# Shaping a minibinder for a Streptomyces acyl carrier protein

The target is an acyl carrier protein from an unclassified Streptomyces, possibly one domain of a larger chain.

Target sequence: MRSPLSVGGGILRILSKVFVTPEKSMSFDELKDIMIAMGIPDSDIRLDASREEAGLDSIAVVELALLLRSERGLQVTEDELAAAGTIGDVAALVAVR

Starting minibinder, 66 residues: QTVEKVIAYIRRKGSRHARRRADEIYRLYNAGELGFEFDYSEEELKNDRIIREIWRKMLEKLYRLR

Here is the predicted structure of the unmutated complex.
Amino acid sequence: MRSPLSVGGGILRILSKVFVTPEKSMSFDELKDIMIAMGIPDSDIRLDASREEAGLDSIAVVELALLLRSERGLQVTEDELAAAGTIGDVAALVAVR
Amino acid sequence: QTVEKVIAYIRRKGSRHARRRADEIYRLYNAGELGFEFDYSEEELKNDRIIREIWRKMLEKLYRLR
């Protein structure tokens, strides 16, 4: 585990011990960082943006699913991402994992 | 050849970041640093789901290299 407060890993674990913390959840800020690393402009990453406005077409979701798995161990599928209508829907997928 | 067809598809239909990845993969492929063993028919390559599956495999290999 990367520490929950270091950005190289799970820096959040220290303060969340008061509540049961989902082991494989991700915040919107963490999701946004991954999308920026893919090359999606910061300004296109809004909760109310459609996947198309953010450039997350059927090709881009392939890479996003890979990165979610490799960076955070999240098992979000390409089909689940493709079914999300907005970035807010994508954020909800990663928040409940 | 499957690799060239998939790269051309991504370059034509992909967003900016997808095209950057396609260029990166194709460069490494041409340099002999990435190899692929794909056996898909021309008819199969008309199916977008199959193209995405091949693209996933290419990306998986790229990320293992890095």

The target's site combines helical hydrophobic residues (M38, I59, V62, L66, L67), acidic E63 and E78, and loops carrying G39, I40, G55, D57 and S58. All structures and outcomes here are computed, not measured, so real binding may differ.

Each step is compared with the reference, the best design so far. Substitutions carry forward only when they improve on it.

## Around target E63 and V62

Is the R21T, E60R variant a poorer binder than the starting reference?

Prediction: yes, a poorer one. Binder R21, in helix 2, forms a salt bridge with target E63, which the short, neutral threonine hardly reaches. Binder position 60, in helix 4, rests against target L66 either way. The lost charge pair is a plausible cause, though neither substitution is tested alone.

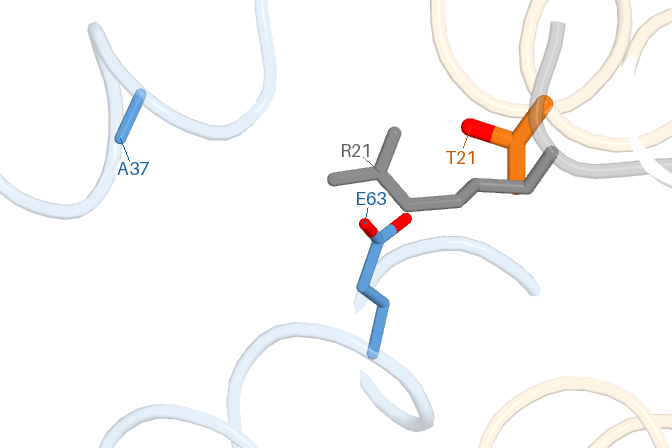
R21T near target A37 and E63, with the old side chain gray, the new one orange and target residues blue. Here and below, any dashes link polar atoms that lie close in one sampled model; the discussion ignores those that don't recur across predictions.

With R21K and R56N, does the binder become less sticky?

Prediction: no, about equally sticky. Lysine keeps the salt bridge to target E63. In helix 4, binder N56 still touches target V62 but gives up arginine's bridge to target E78, suggesting that this second bridge is dispensable.

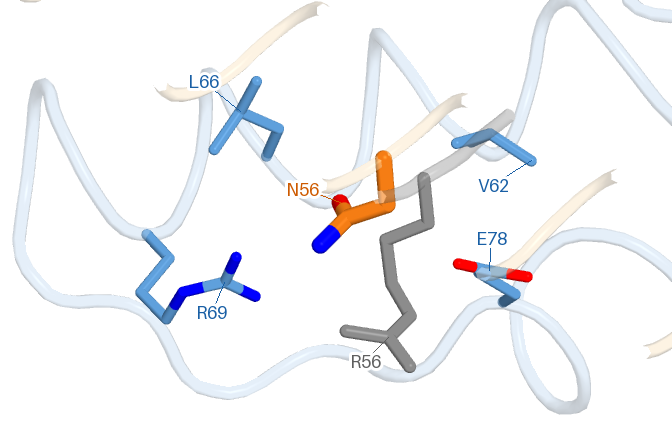
R56N beside target V62, L66, R69 and E78.

Suppose W55K and Y63I are present. Is this a poorer binder?

Prediction: yes, far poorer. In the reference's helix 4, W55 covers target V62, while Y63 hydrogen-bonds to target E63 and lies against L66 and L67. The variant has no reliable placement on the target, perhaps because removing both aromatic rings strips away too much hydrophobic contact.

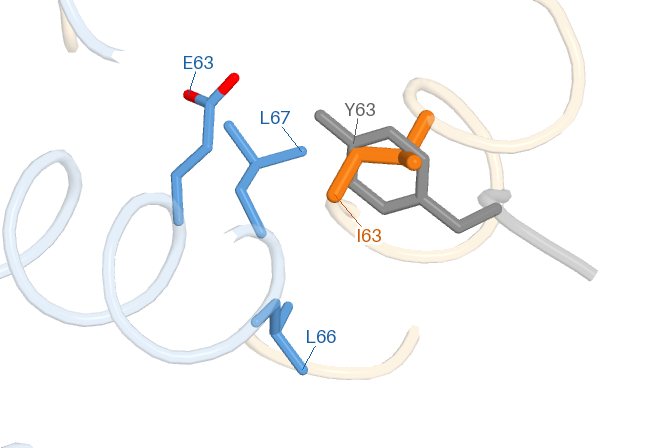
Y63I with target E63, L66 and L67.

## The target's loops and neighboring helix

Do S15P and K57D leave the target bound more firmly?

Prediction: yes, far more firmly, and this becomes the reference. Binder loop residue S15 only grazes target G55 and D57, whereas proline settles against both. Binder H17 and R20 also gain hydrogen bonds to the target backbone, at G55 and G39 respectively. Proline may stiffen the loop in a useful shape, although K57D could contribute despite making no lasting contact before or after.

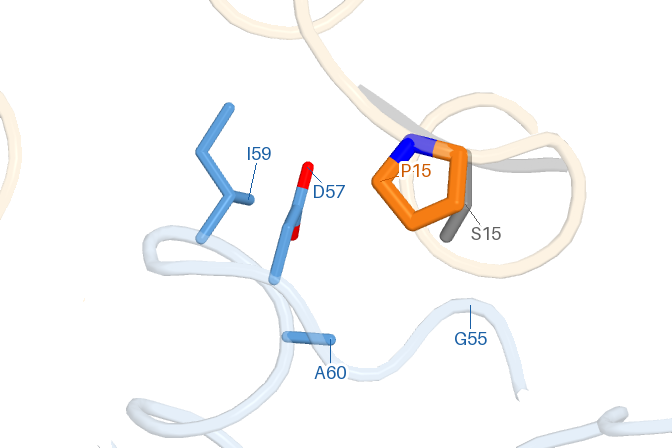
S15P among target G55, D57, I59 and A60.

How does binding shift, if at all, with L59Q and E60Y?

Prediction: sharply downward. In the reference's helix 4, L59 leans on target E63, while E60 touches target L66 and pairs with R69. The variant cannot be placed with confidence. Making the leucine polar, removing the glutamate's charge, or both could be responsible.

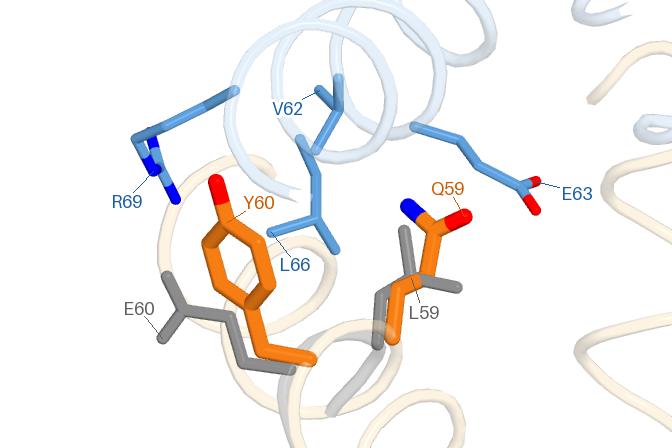
L59Q and E60Y laid onto the earlier design's pose, near target V62, E63, L66 and R69.

True or false: with K13M and H17M, the binder no longer matches the reference.

Prediction: true, it binds much less well. Binder H17, in helix 2, nestles against target M38, G39, I40 and A60 and hydrogen-bonds to the G55 backbone. Methionine keeps only the M38 and I40 contacts, and binder R20 loses its backbone bond too. Position 13 in helix 1 stays peripheral, so losing histidine's polar ring seems the likelier cause.

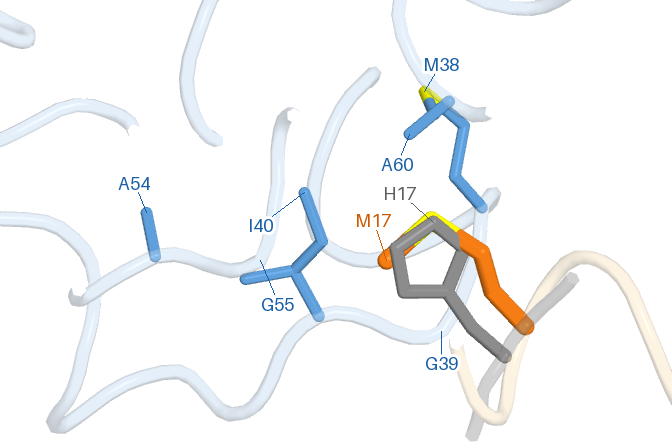
H17M with target M38, G39, I40, G55 and A60.

Is the R21N, R56K variant a poorer binder than the reference?

Prediction: yes, much poorer. Binder N21 offers target E63 a hydrogen bond in place of a salt bridge. Binder K56 still touches target V62 but does not pair with E78, which now lies near the binder's like-charged E53. Both backbone bonds from binder H17 and R20 disappear. Since the E78 bridge looks dispensable with R56N, the charge at position 21 may matter more.

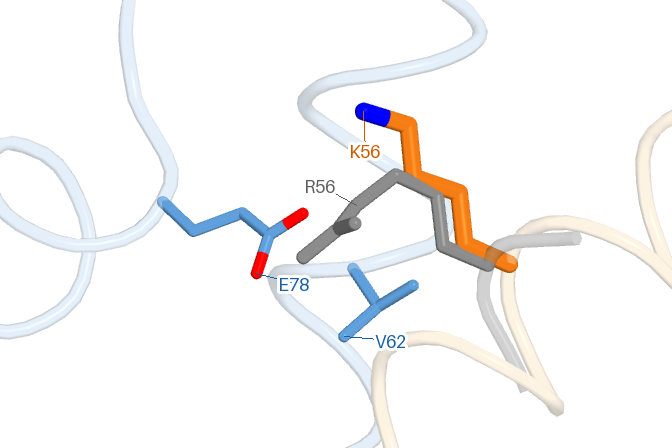
R56K beside target V62 and E78.

With P15N and H17T, does the binder become less sticky?

Prediction: yes, far less sticky. Binder N15 merely brushes the target where proline fits closely. Binder T17 hydrogen-bonds to the backbone of target M38 and G39 instead of G55, and binder R20 loses its bond to G39. The new bonds apparently cannot replace the earlier arrangement.

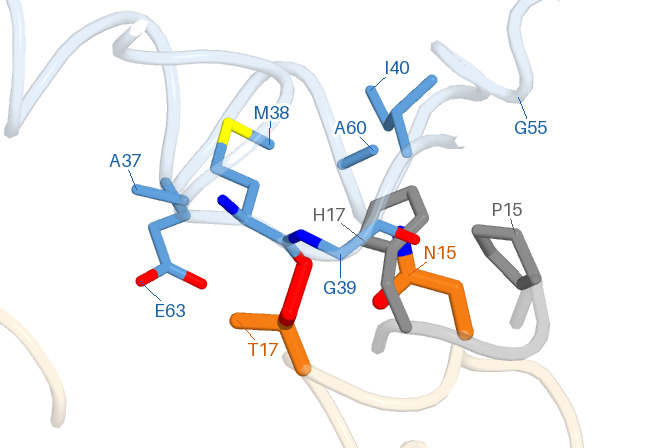
H17T and P15N near target M38, G39, I40 and G55.

## Around target D57, S58 and I59

Suppose the binder carries R20T and W55Y. Does it become a poorer binder?

Prediction: yes, a poorer one. Threonine in helix 2 loses arginine's hydrogen bond to the target G39 backbone, presumably for lack of reach. Binder Y55 keeps tryptophan's contact with target V62 and adds I59, so the missing bond is the more visible cost, though either substitution may contribute.

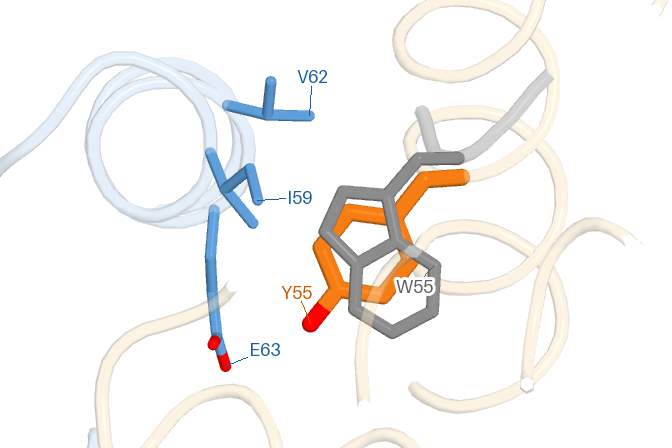
W55Y with target I59, V62 and E63.

Is the target held more firmly with G14S and D48E?

Prediction: yes, more firmly, and both join the reference. Binder loop residue G14 only skims target I59, while serine adds a hydroxyl and hydrogen-bonds to target D57. In helix 4, D48 has no stable partner, but glutamate, one carbon longer, hydrogen-bonds to target S58. Both bonds may help secure this target loop.

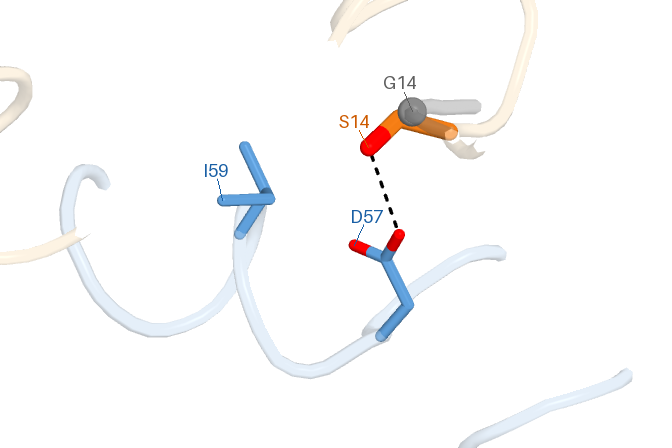
G14S beside target D57 and I59.

Which way, if any, does binding move with E33K and R52L?

Prediction: steeply downward. Binder loop position 33 has no steady contact in either form. In helix 4, L52 keeps arginine's contacts with target S58 and V62 and adds I59. Binder R20 loses its bond to target G39, but the local contacts do not explain so large a drop.

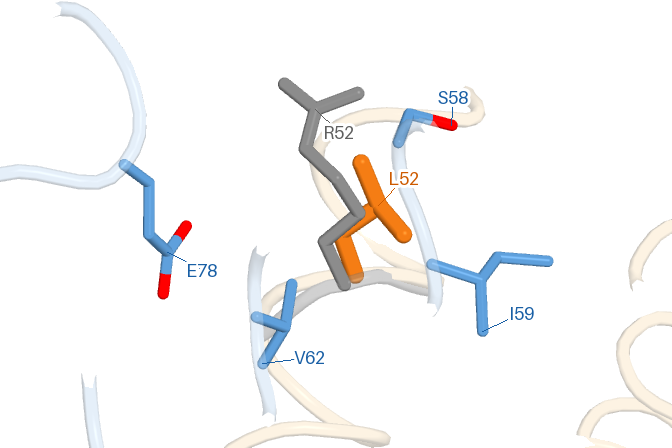
R52L among target S58, I59, V62 and E78.

True or false: with S14I and P15R, the binder falls short of the reference.

Prediction: true, it binds far less well. The reference's S14 hydrogen-bonds to target D57, and its P15 fits against target G55 and D57. No dependable pose emerges for the variant, suggesting that this snug loop cannot take both bulky replacements.

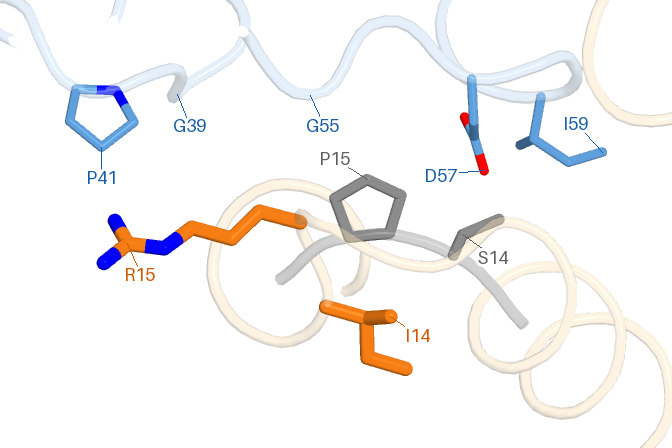
P15R and S14I laid onto the earlier design's pose, near target G39, G55, D57 and I59.

Is the E48D, E60R variant a poorer binder than the reference?

Prediction: yes, poorer by a wide margin. Shortening binder E48 removes its hydrogen bond to target S58. Binder position 60 still touches target L66, though arginine may sit uneasily near the positive target R69. E60R also appears in the first step, but never alone, so its share is uncertain.

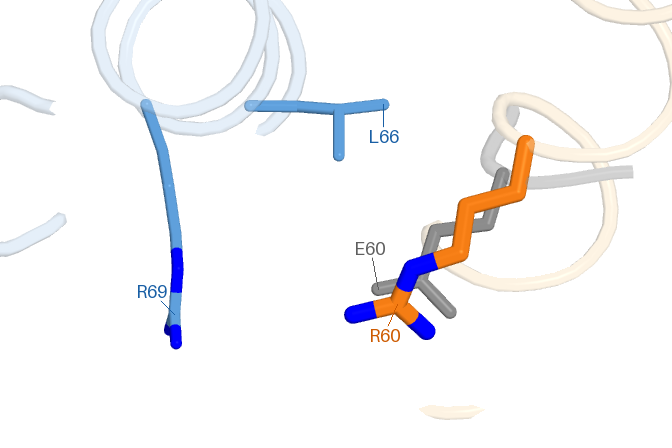
E60R beside target L66 and R69.

With S14G and P15S, is the binder less sticky toward the target?

Prediction: yes, much less sticky. Restoring the starting loop removes the hydrogen bond to target D57 and proline's close fit. Binder S15 bonds to the target M38 backbone instead, and binder H17 loses its bond to target G55. Because K57D and D48E remain, this step shows that the loop pair matters in the model.

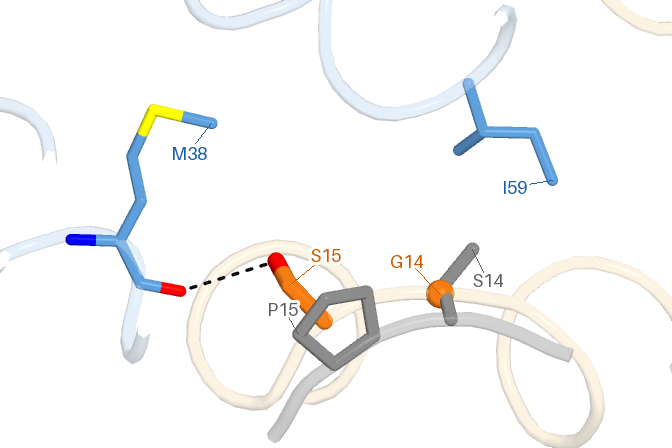
P15S and S14G near target M38 and I59, with the old binder laid onto the new pose.

Suppose K13Y and R52N are introduced. Is the result a poorer binder?

Prediction: no, about as good as before. Binder position 13 hardly meets target D57 with either side chain. Binder N52 keeps contact with target V62 but loses S58, while binder W55 gains a hydrogen bond to the target I59 backbone, perhaps compensating. Arginine therefore seems optional at 52, and its absence alone is unlikely to explain the E33K, R52L result.

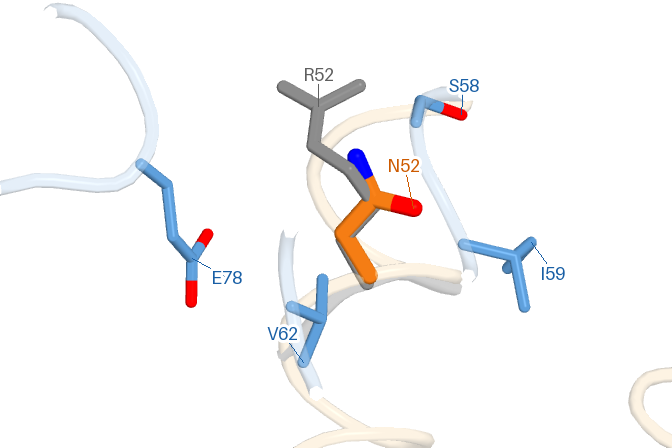
R52N with target S58, I59, V62 and E78.

## Between target M38 and G55

Do I10V and H17F give a firmer hold on the target than the reference does?

Prediction: no, a far weaker one. Binder V10, in helix 1, touches target I59 as isoleucine does. Binder F17 keeps contact with target G39 and I40 and adds M38 and A60, but its ring cannot hydrogen-bond to G55. Binder P15's packing and R20's backbone bond also go. As with methionine, hydrophobic contact seems a poor substitute for histidine's bond.

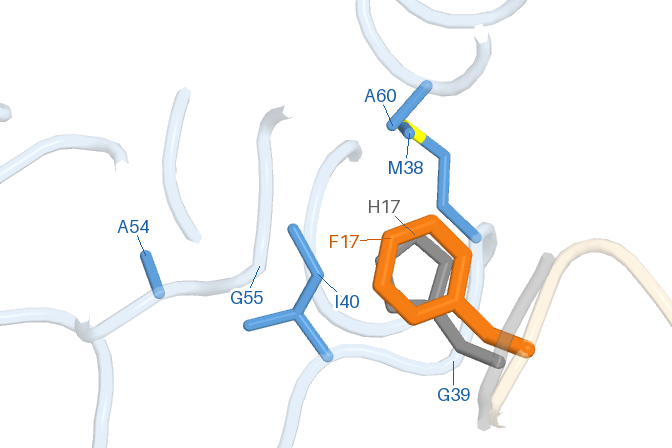
H17F among target M38, G39, I40, G55 and A60.

## The whole interface

The best design carries G14S, S15P, D48E and K57D. It has a confidently modelled interface and is predicted to bind far better than the start.

Final sequence: QTVEKVIAYIRRKSPRHARRRADEIYRLYNAGELGFEFDYSEEELKNERIIREIWRDMLEKLYRLR

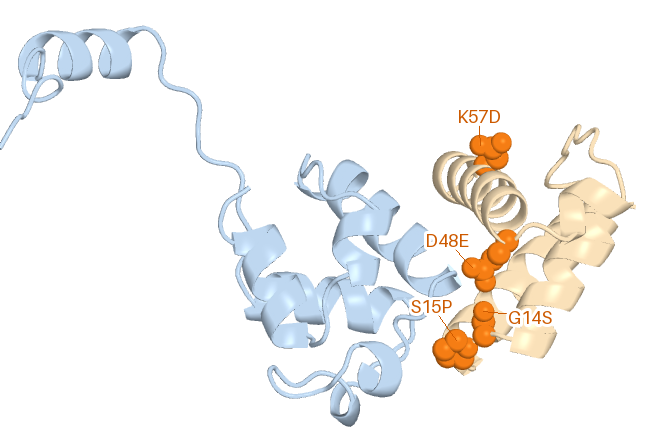
The final complex, with the target pale blue, the binder pale orange and side chains that differ from the start as orange spheres.

The predictions favor a binder that surrounds a hydrophobic center with well-placed polar contacts, although paired substitutions leave individual contributions uncertain. Binder Y9, I10, W55, L59 and Y63 supply aromatic and aliphatic surface along the target helix from I59 to L67. A positive side chain at binder position 21, arginine or lysine, pairs with target E63.

Against the target's loops, the favored binder residues are a small hydrogen-bonding serine at 14, proline at 15, histidine at 17, and the long polar side chains of arginine at 20 and glutamate at 48. Binder positions 13, 52 and 56 allow some latitude, accepting tyrosine, asparagine and asparagine respectively.

The predictions disfavor crowding binder positions 14 and 15, replacing H17, shortening R20 or E48, and neutralizing position 21. They also discourage removing both aromatics at 55 and 63, or replacing L59 and E60 together. Extra hydrophobic contact is not expected to pay when it costs the hydrogen bonds to the target backbone at G39 or G55.